Client: The target is a helix-turn-helix transcriptional regulator from Lactobacillales: MYTKEGDNINSILKNSSIKRYRQFAGYTQKSLSSELNIPLSTYRQKEQGRTSFSDNEKEKIKAIFSRKIGRVTIDDIFFN

The starting antibody Fv, numbered sequentially along each chain, is: VH: EVQLLESGGDLIQPGGSLRLSCAASGVTFSDYPMSWVRQAPGKGLEWVSIIPGGGITYYADSVKGRFTISRDNSKNTLYLQMHSLRAEDTAVYYCARGQGPFYMGVWGKGTTVTVSS VL: DIVMTQSPSFLSASVGDRVTITCRASQGIDNYLAWYQQKPGKAPKLLIQAASTLQSGVPSRFSGSGSGTEFTLTISSLQPEDFATYYCQQGEGTKYTFGQGTKVEIK

Here is the predicted structure of the unmutated complex.
């Protein structure tokens, strides 16, 4: 479902690379959701773009992926 | 300007071992994912392996268990240790600096590995 | 592994021609596709990433489009320096694959 132009929700659906970076860092949805301390179903909805990651969640994800991959930015993961 | 220079290619018999090196200059090496990509004579490109700055590694199925990618960030050098070499490993081996972890933005000139009895 | 299939494998064209090369993925890869140019005896050069994003210094006559499973590289007016082999590459996941290549030669 598409929303108004410039909406953060549309950016989530089209520009997010979270799945690519999660897989590259060696995480399943289950193991990452566990490390973020959120339910798997909640994580799945966020990764699918149905709901947003909070700023705190984005920073945690950046830190987690950076340990495995090296330098990775919020823009790389969520807006690229 | 970033420059990548591969070395260590040689003629070797099947079953042999060889270590390739790639020296990087003009860059903060540790920030970048590094890959090996090979090209058999007259053939297309085949991705071989990647190592980002954080040390996680991935391999093409064709080389998994036989090749080991590594890096020494203090020396700005990428390595490919090859064991149990086969004729089908014959190729020019390119070192590549990542454009992020998914694309290869800067390439070396290549080093030639020939595996022949 | 995701198989990338290019068509045509070989193409003969004249300077000034519009050239179109197609790349198909065996499964959906969103826009996670790059195009490379390789001239004889040289290393490949990245032209386009994310299906349509031109790299710095790449002439505007090059463009890319597509998403999902079908992608196109277009050269709007072929120049002498564009005679080369072109490769697509998927960047989805952790194991990357290239198409078999499309050689563009002088007619």
């Amino acid at each position: 479902m598409y929303t108004k132009e410039g909406d953060n929700i549309n950016s989530i659906l089209k520009n997010s690379s979270i799945k690519r970076y999660r897989q590259f860092a060696g995480y399943t949805q289950k193991s990452l959701s566990s490390e973020l301390n959120i339910p798997l179903s909640t994580y799945r909805q966020k990764e699918q773009g149905r709901t947003s990651f909070s700023d705190n969640e984005k920073e945690k994800i950046k830190a987690i992926f950076s340990r495995k991959i090296g330098r990775v930015t919020i823009d790389d993961i969520f807006f690229n | 300007e970033v420059q990548l220079l591969e070395s260590g290619g040689d003629l070797i018999q099947p079953g042999g071992s060889l270590r390739l090196s790639c020296a990087a200059s003009g860059v903060t090496f540790s920030d970048y994912p590094m890959s090996w990509v090979r090209q058999a004579p007259g053939k297309g490109l085949e991705w071989v392996s990647i190592i980002p700055g954080g040390g996680i590694t991935y391999y093409a199925d064709s080389v998994k268990g036989r090749f080991t990618i590594s890096r020494d960030n203090s020396k700005n050098t990428l390595y490919l240790q090859m064991h149990s070499l086969r004729a089908e490993d014959t190729a020019v081996y390119y070192c590549a600096r990542g454009q992020g972890p998914f694309y290869m933005g800067v390439w070396g000139k290549g080093t030639t590995v020939t595996v022949s009895s | 592994d995701i198989v990338m299939t290019q068509s045509p494998s070989f193409l003969s064209a004249s300077v000034g021609d519009r050239v179109t090369i197609t790349c198909r993925a065996s499964q959906g890869i969103d826009n996670y596709l790059a195009w490379y140019q390789q001239k004889p005896g040289k290393a490949p050069k990245l032209l386009i990433q994310a299906a349509s994003t031109l790299q710095s210094g790449v002439p505007s006559r090059f463009s890319g489009s597509g998403s999902g499973t079908e992608f196109t590289l277009t050269i709007s007016s072929l120049q002498p320096e564009d005679f080369a082999t072109y490769y697509c590459q998927q960047g989805e996941g952790t194991k990357y694959t290239f198409g078999q290549g499309t050689k563009v030669e002088i007619k």

Consultant: Every structure and outcome here is a model's prediction, and none comes from an experiment.

Client: VL G91, in CDR-L3, hydrogen-bonds through its backbone to the target's R20. How would G91I change engagement?

Consultant: It sharply weakens predicted engagement, and no reliable pose emerges. A bulky, branched side chain may crowd R20 or bend the backbone away from it.

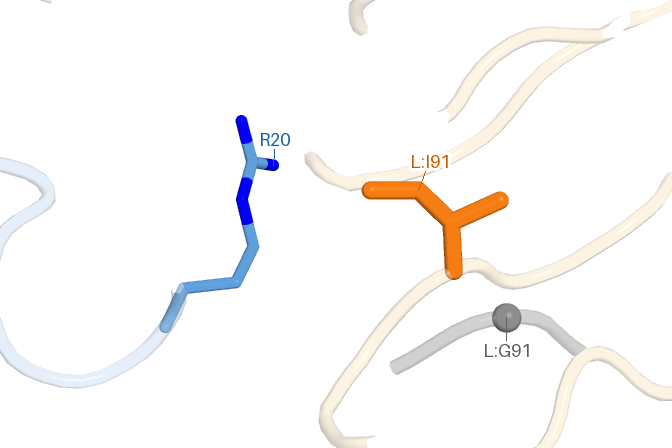
VL G91I near target R20, with the old side chain gray, the new one orange and target residues blue. Only one of the repeated predictions is pictured each time, with dashes for its possible hydrogen bonds; the discussion ignores those that don't recur across predictions.

Client: VH Y58, in CDR-H2, lies against the target's F24 and hydrogen-bonds to its backbone. What's the verdict on Y58V?

Consultant: Unfavourable, with much weaker predicted binding and an uncertain pose. Valine has neither the ring nor the hydroxyl, so it probably gives up both interactions.

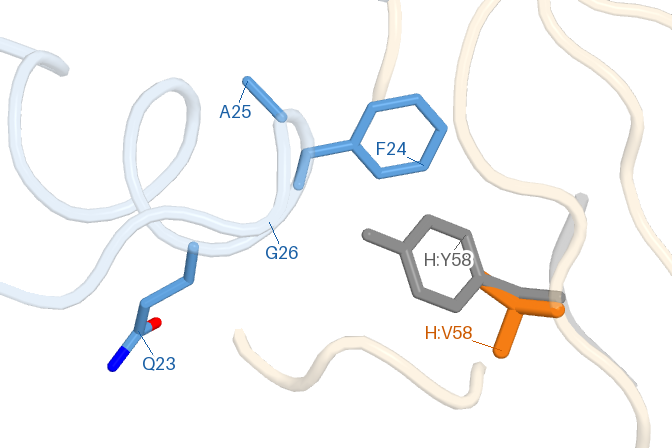
VH Y58V laid onto the parent's pose, with target Q23, F24, A25 and G26.

Client: VH F102, in CDR-H3, rests against R20, Y21 and F24 on a target helix. Would F102M make a stronger or weaker binder?

Consultant: Far weaker, by prediction, with no dependable placement on the target. Methionine is hydrophobic but flexible, and likely cannot replace a flat ring among an arginine and aromatic side chains.

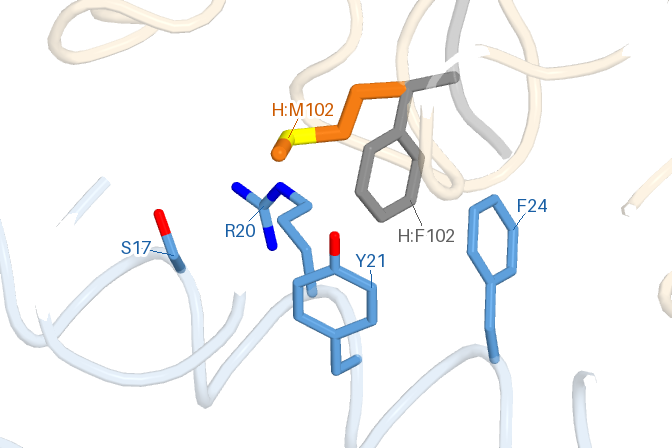
VH F102M with target S17, R20, Y21 and F24.

Client: VL Y96, in CDR-L3, only grazes the target's F24. Suppose I introduce Y96N: what happens to binding?

Consultant: Predicted binding stays about level, and the parent is kept. Asparagine makes no consistent target contact, so the tyrosine's light touch seems to matter little in this design.

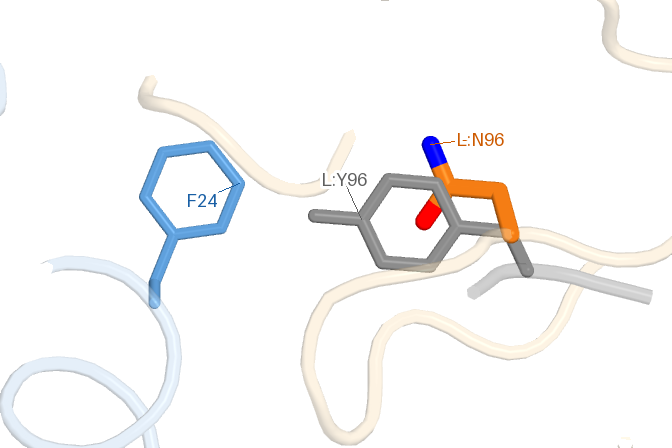
VL Y96N with target F24.

Client: VH P52, in CDR-H2, nestles against the target's F24 and I69. True or false: P52H would boost affinity.

Consultant: False; predicted affinity falls steeply, and the complex has no trustworthy pose. Histidine is larger and more polar, probably a poor match for this snug hydrophobic spot.

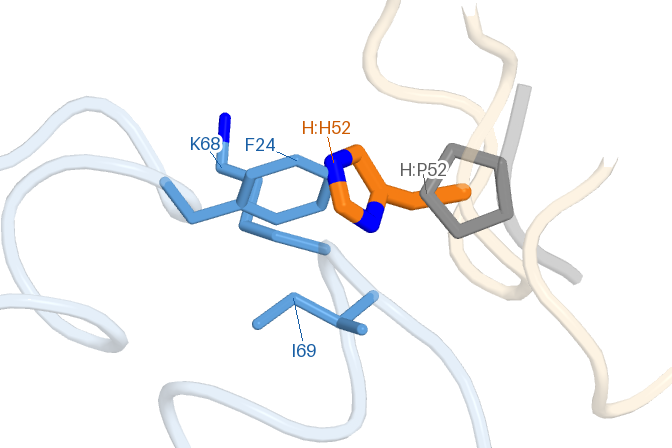
VH P52H laid onto the parent's pose, with target F24, K68 and I69.

Client: VH P101, in CDR-H3, sits against the target's Y21 and F24. Would P101E help or hurt the interaction?

Consultant: It is predicted to hurt badly, leaving the binding mode unresolved. Glutamate would put a charge against aromatic rings, and losing proline may also loosen the loop that presents VH F102.

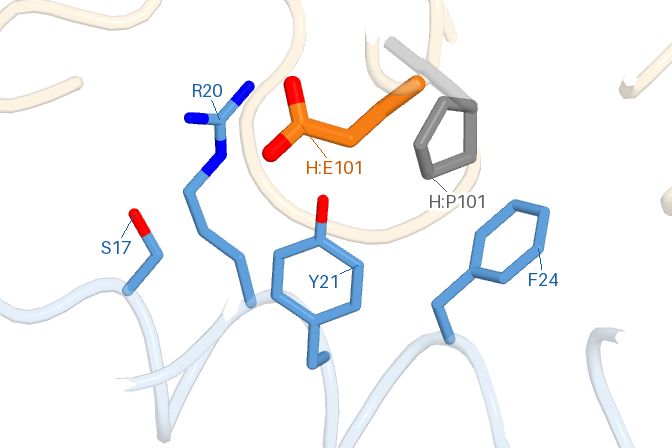
VH P101E laid onto the parent's pose, with target S17, R20, Y21 and F24.

Client: Back to VH F102 and its contacts with the target's R20, Y21 and F24. How would F102L change engagement?

Consultant: Modelled engagement is far weaker, again without a credible pose. Since leucine and methionine both fall short, hydrophobicity alone seems insufficient, and the ring's size and flat face probably matter.

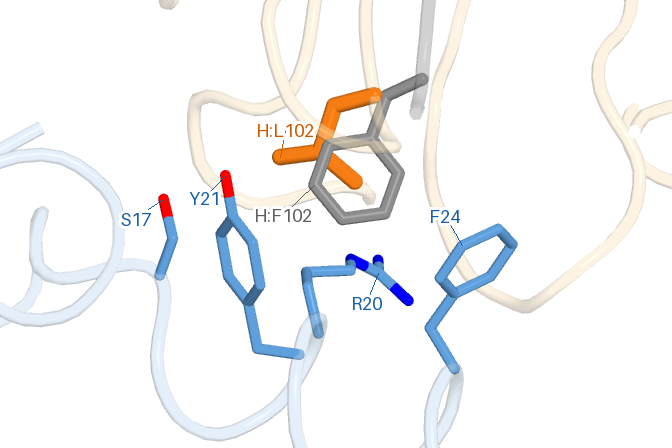
VH F102L with target S17, R20, Y21 and F24.

Client: VL E92, in CDR-L3, just brushes the target's R20. What's the verdict on E92G?

Consultant: Favourable: predicted binding improves, and this design becomes the parent. The backbones of VL G92 and G93 now hydrogen-bond to R20, and VL Y32 to the target's S17. Meanwhile VH Y103 loses its hydrogen bond to R20, and VL T94 its packing on F24. The glutamate was not forming a salt bridge, and glycine plausibly lets the loop curl around the arginine.

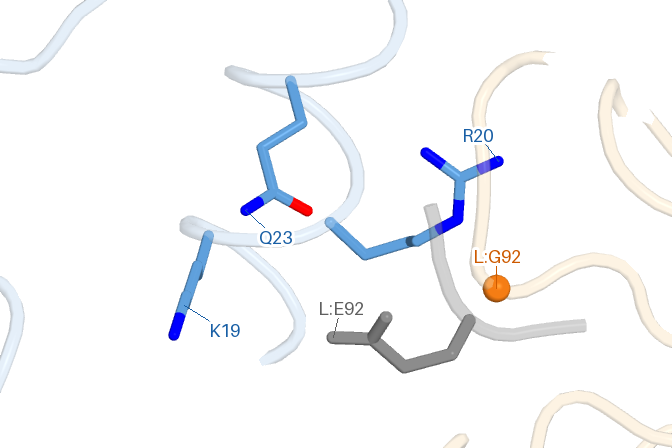
VL E92G with target K19, R20 and Q23.

Client: So VL G93 now has a backbone hydrogen bond to the target's R20. If G93D were added, would the binder be stronger or weaker?

Consultant: Stronger, in the prediction, making VL E92G/G93D the parent. The aspartate itself hardly meets R20, but VL T94 gains a hydrogen bond to that arginine and settles back against the target's F24. The benefit may come from repositioning the loop, since no salt bridge appears.

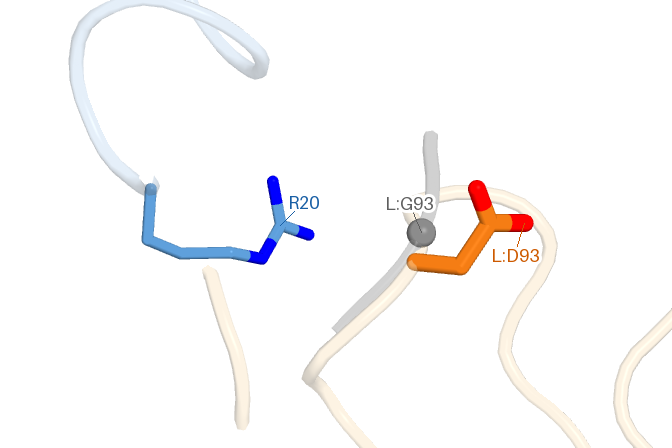
VL G93D with target R20.

Client: VL N31, in CDR-L1, has no lasting contact with the target. What happens to binding if I introduce N31K?

Consultant: Computed binding stays roughly where it is, so the parent stands. Lysine reaches the backbone of the target's terminal N80, but a hydrogen bond at the exposed rim probably gains little over one to water.

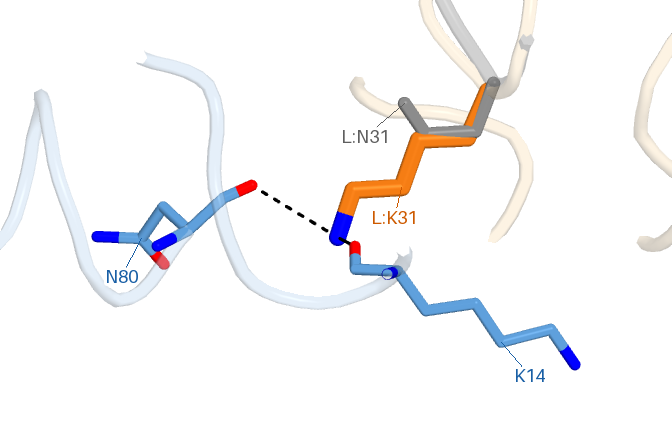
VL N31K with target K14 and N80.

Client: In this parent, VL Y96 lightly touches the target's R20 and F24. True or false: Y96F would raise affinity.

Consultant: False; predicted affinity goes down. Phenylalanine keeps those faint contacts, but VL T94 loses its hold on R20 and F24, while VL D93 gains a backbone hydrogen bond to R20. The hydroxyl may support the loop's present arrangement. Y96N was tolerated before the loop changed, so any such role probably depends on context.

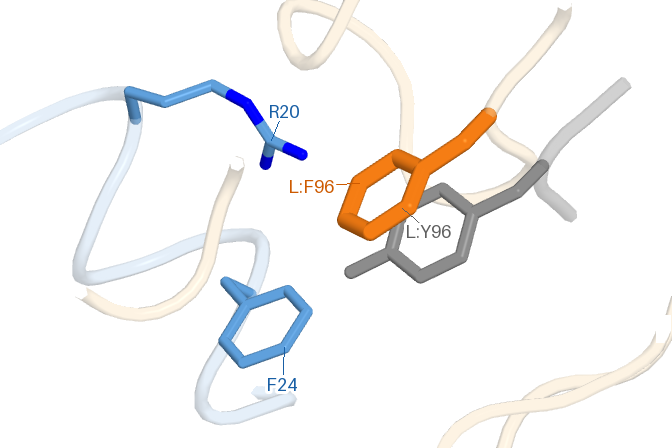
VL Y96F with target R20 and F24.

Client: VH I50, in CDR-H2, presses against the target's F24. Would I50F help or hurt?

Consultant: It hurts greatly in the model, which finds no convincing pose. F24 is already closely surrounded by binder side chains, and another ring likely overfills the space.

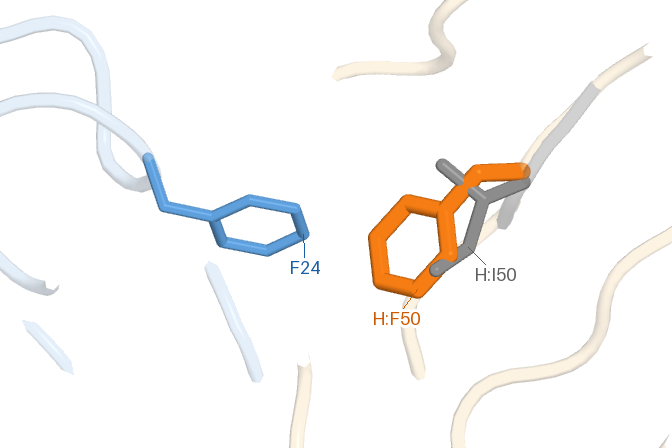
VH I50F laid onto the parent's pose, with target F24.

Client: VH G54, in CDR-H2, hydrogen-bonds backbone to backbone with the target's I69. How would G54T change engagement?

Consultant: It weakens predicted engagement. Threonine loses that bond and only skims the target's R67 and K68. Glycine can adopt turn geometries that a branched residue resists, which may be what brings the loop close to this helix end.

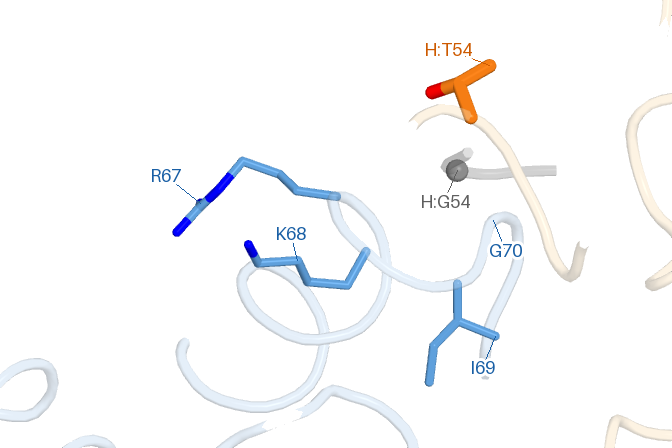
VH G54T with target R67, K68, I69 and G70.

Client: Next door, VH G53 also makes a backbone-to-backbone hydrogen bond with the target's I69. What's the verdict on G53A?

Consultant: Favourable, with better predicted binding, so G53A joins the two VL mutations in the parent. Alanine keeps the I69 bond, and VH G54 gains a backbone bond to the target's R67. In CDR-H1, VH D31 bonds backbone to backbone with the target's R71 and VH Y32 packs against it, although VH I56 lets go of the target's A25. A methyl group may steady the loop in a useful shape without crowding it.

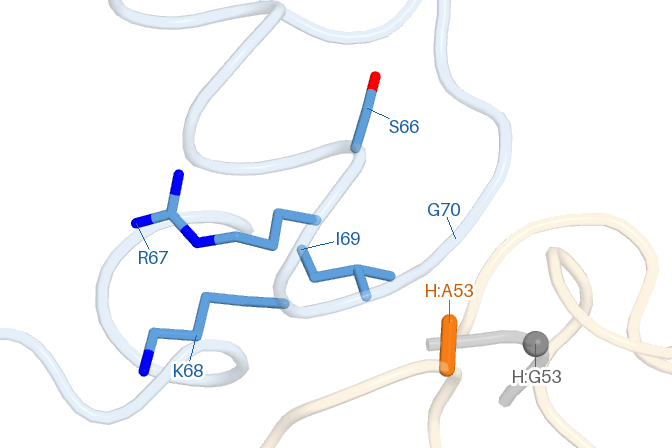
VH G53A with target S66, R67, K68, I69 and G70.

Client: On the other chain, VL Y32 in CDR-L1 leans on the target's R20. Would Y32F give a stronger or weaker binder?

Consultant: Neither; predicted binding is comparable, and the parent remains. Phenylalanine packs against both R20 and the target's S17, suggesting that the ring does the work and the hydroxyl is dispensable.

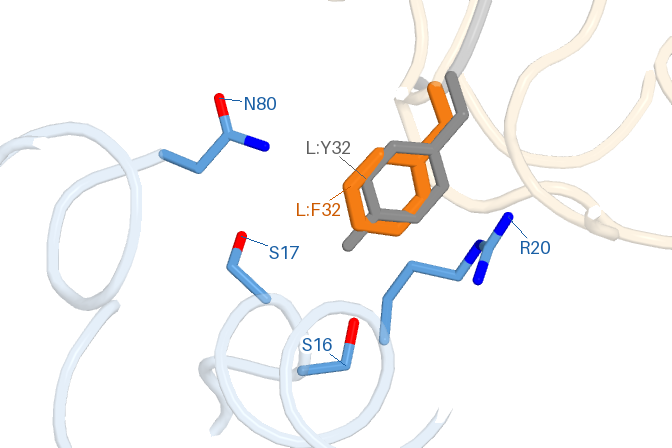
VL Y32F with target S16, S17, R20 and N80.

Client: VL N31 now makes glancing contact with the target's N80. What happens to binding if I introduce N31K in this parent?

Consultant: Predicted binding again stays about level, and the mutation is left out. Lysine hydrogen-bonds to the target's S17 and the backbones of N15 and N80, and also packs against N80. Those contacts don't explain the flat result, though restraining a flexible side chain and stripping its water could offset them.

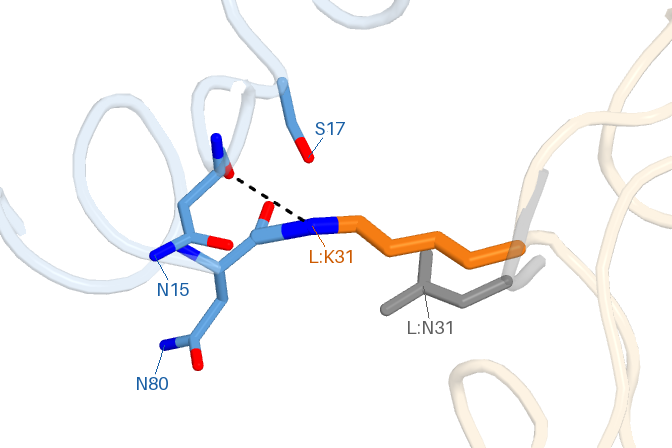
VL N31K with target N15, S17 and N80.

Client: VH P52 still lies against the target's F24 and I69. True or false: P52L would boost affinity.

Consultant: False; modelled affinity goes down. Leucine keeps contact with I69 but leaves F24, as does VH I50. Backbone hydrogen bonds from VH G55 to the target's K68 and from VL G91 to R20 also disappear. VH I56 regains A25, VH Y58 bonds to the backbone of the target's Q23, and VL D30 forms a salt bridge with R20, but these do not compensate. Together with P52H, this suggests that larger residues disturb a fit that depends on proline's compact ring.

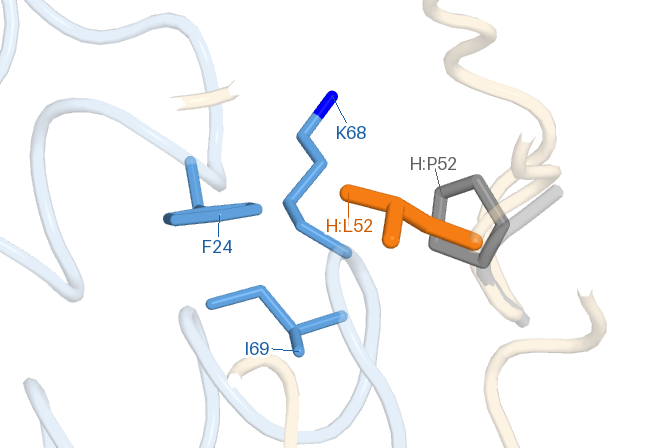
VH P52L laid out with target F24, K68 and I69.

Client: Which design is best overall?

Consultant: The one carrying VH G53A and VL E92G/G93D. It is predicted to bind far better than the starting design, with a confidently modelled interface. Its sequence is: VH: EVQLLESGGDLIQPGGSLRLSCAASGVTFSDYPMSWVRQAPGKGLEWVSIIPAGGITYYADSVKGRFTISRDNSKNTLYLQMHSLRAEDTAVYYCARGQGPFYMGVWGKGTTVTVSS VL: DIVMTQSPSFLSASVGDRVTITCRASQGIDNYLAWYQQKPGKAPKLLIQAASTLQSGVPSRFSGSGSGTEFTLTISSLQPEDFATYYCQQGGDTKYTFGQGTKVEIK

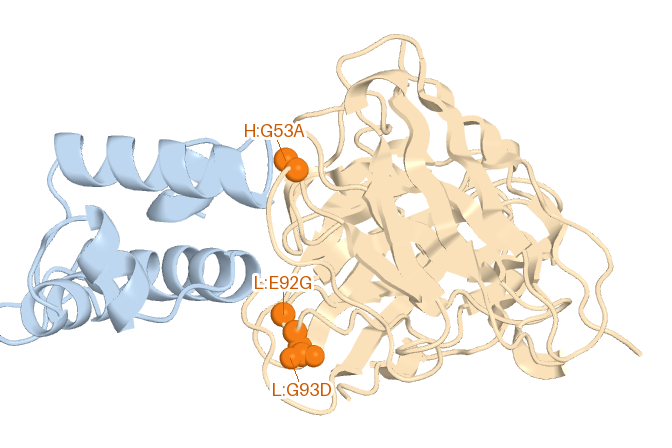
The whole final complex, with the target pale blue, the binder pale orange and the side chains that differ from the start as orange spheres.

Client: What does this target want from a binder?

Consultant: The predictions favour a close hydrophobic fit around the target's F24, extending to Y21 and I69. That means an aromatic ring at VH F102, tyrosine at VH Y58, compact prolines at VH P52 and P101, and isoleucine rather than a bulkier ring at VH I50.

The target's R20 is best held by hydrogen bonds from VL T94 and the backbones of VL G91 and G92, with tyrosine or phenylalanine at VL position 32 alongside. VL D93 and the hydroxyl of VL Y96 seem to support that arrangement indirectly.

The helix end from R67 to I69 favours backbone pairing with small residues, namely VH A53, G54 and G55. Just beyond it, the target's R71 takes a salt bridge from VH D31, and a hydrogen bond and packing from VH Y32.

The predictions argue against adding bulk or charge around F24, trading away the rings at VH Y58 and F102, or putting branched side chains at VL G91 and VH G54. Extra polar contacts at the rim near N80 bring no predicted gain.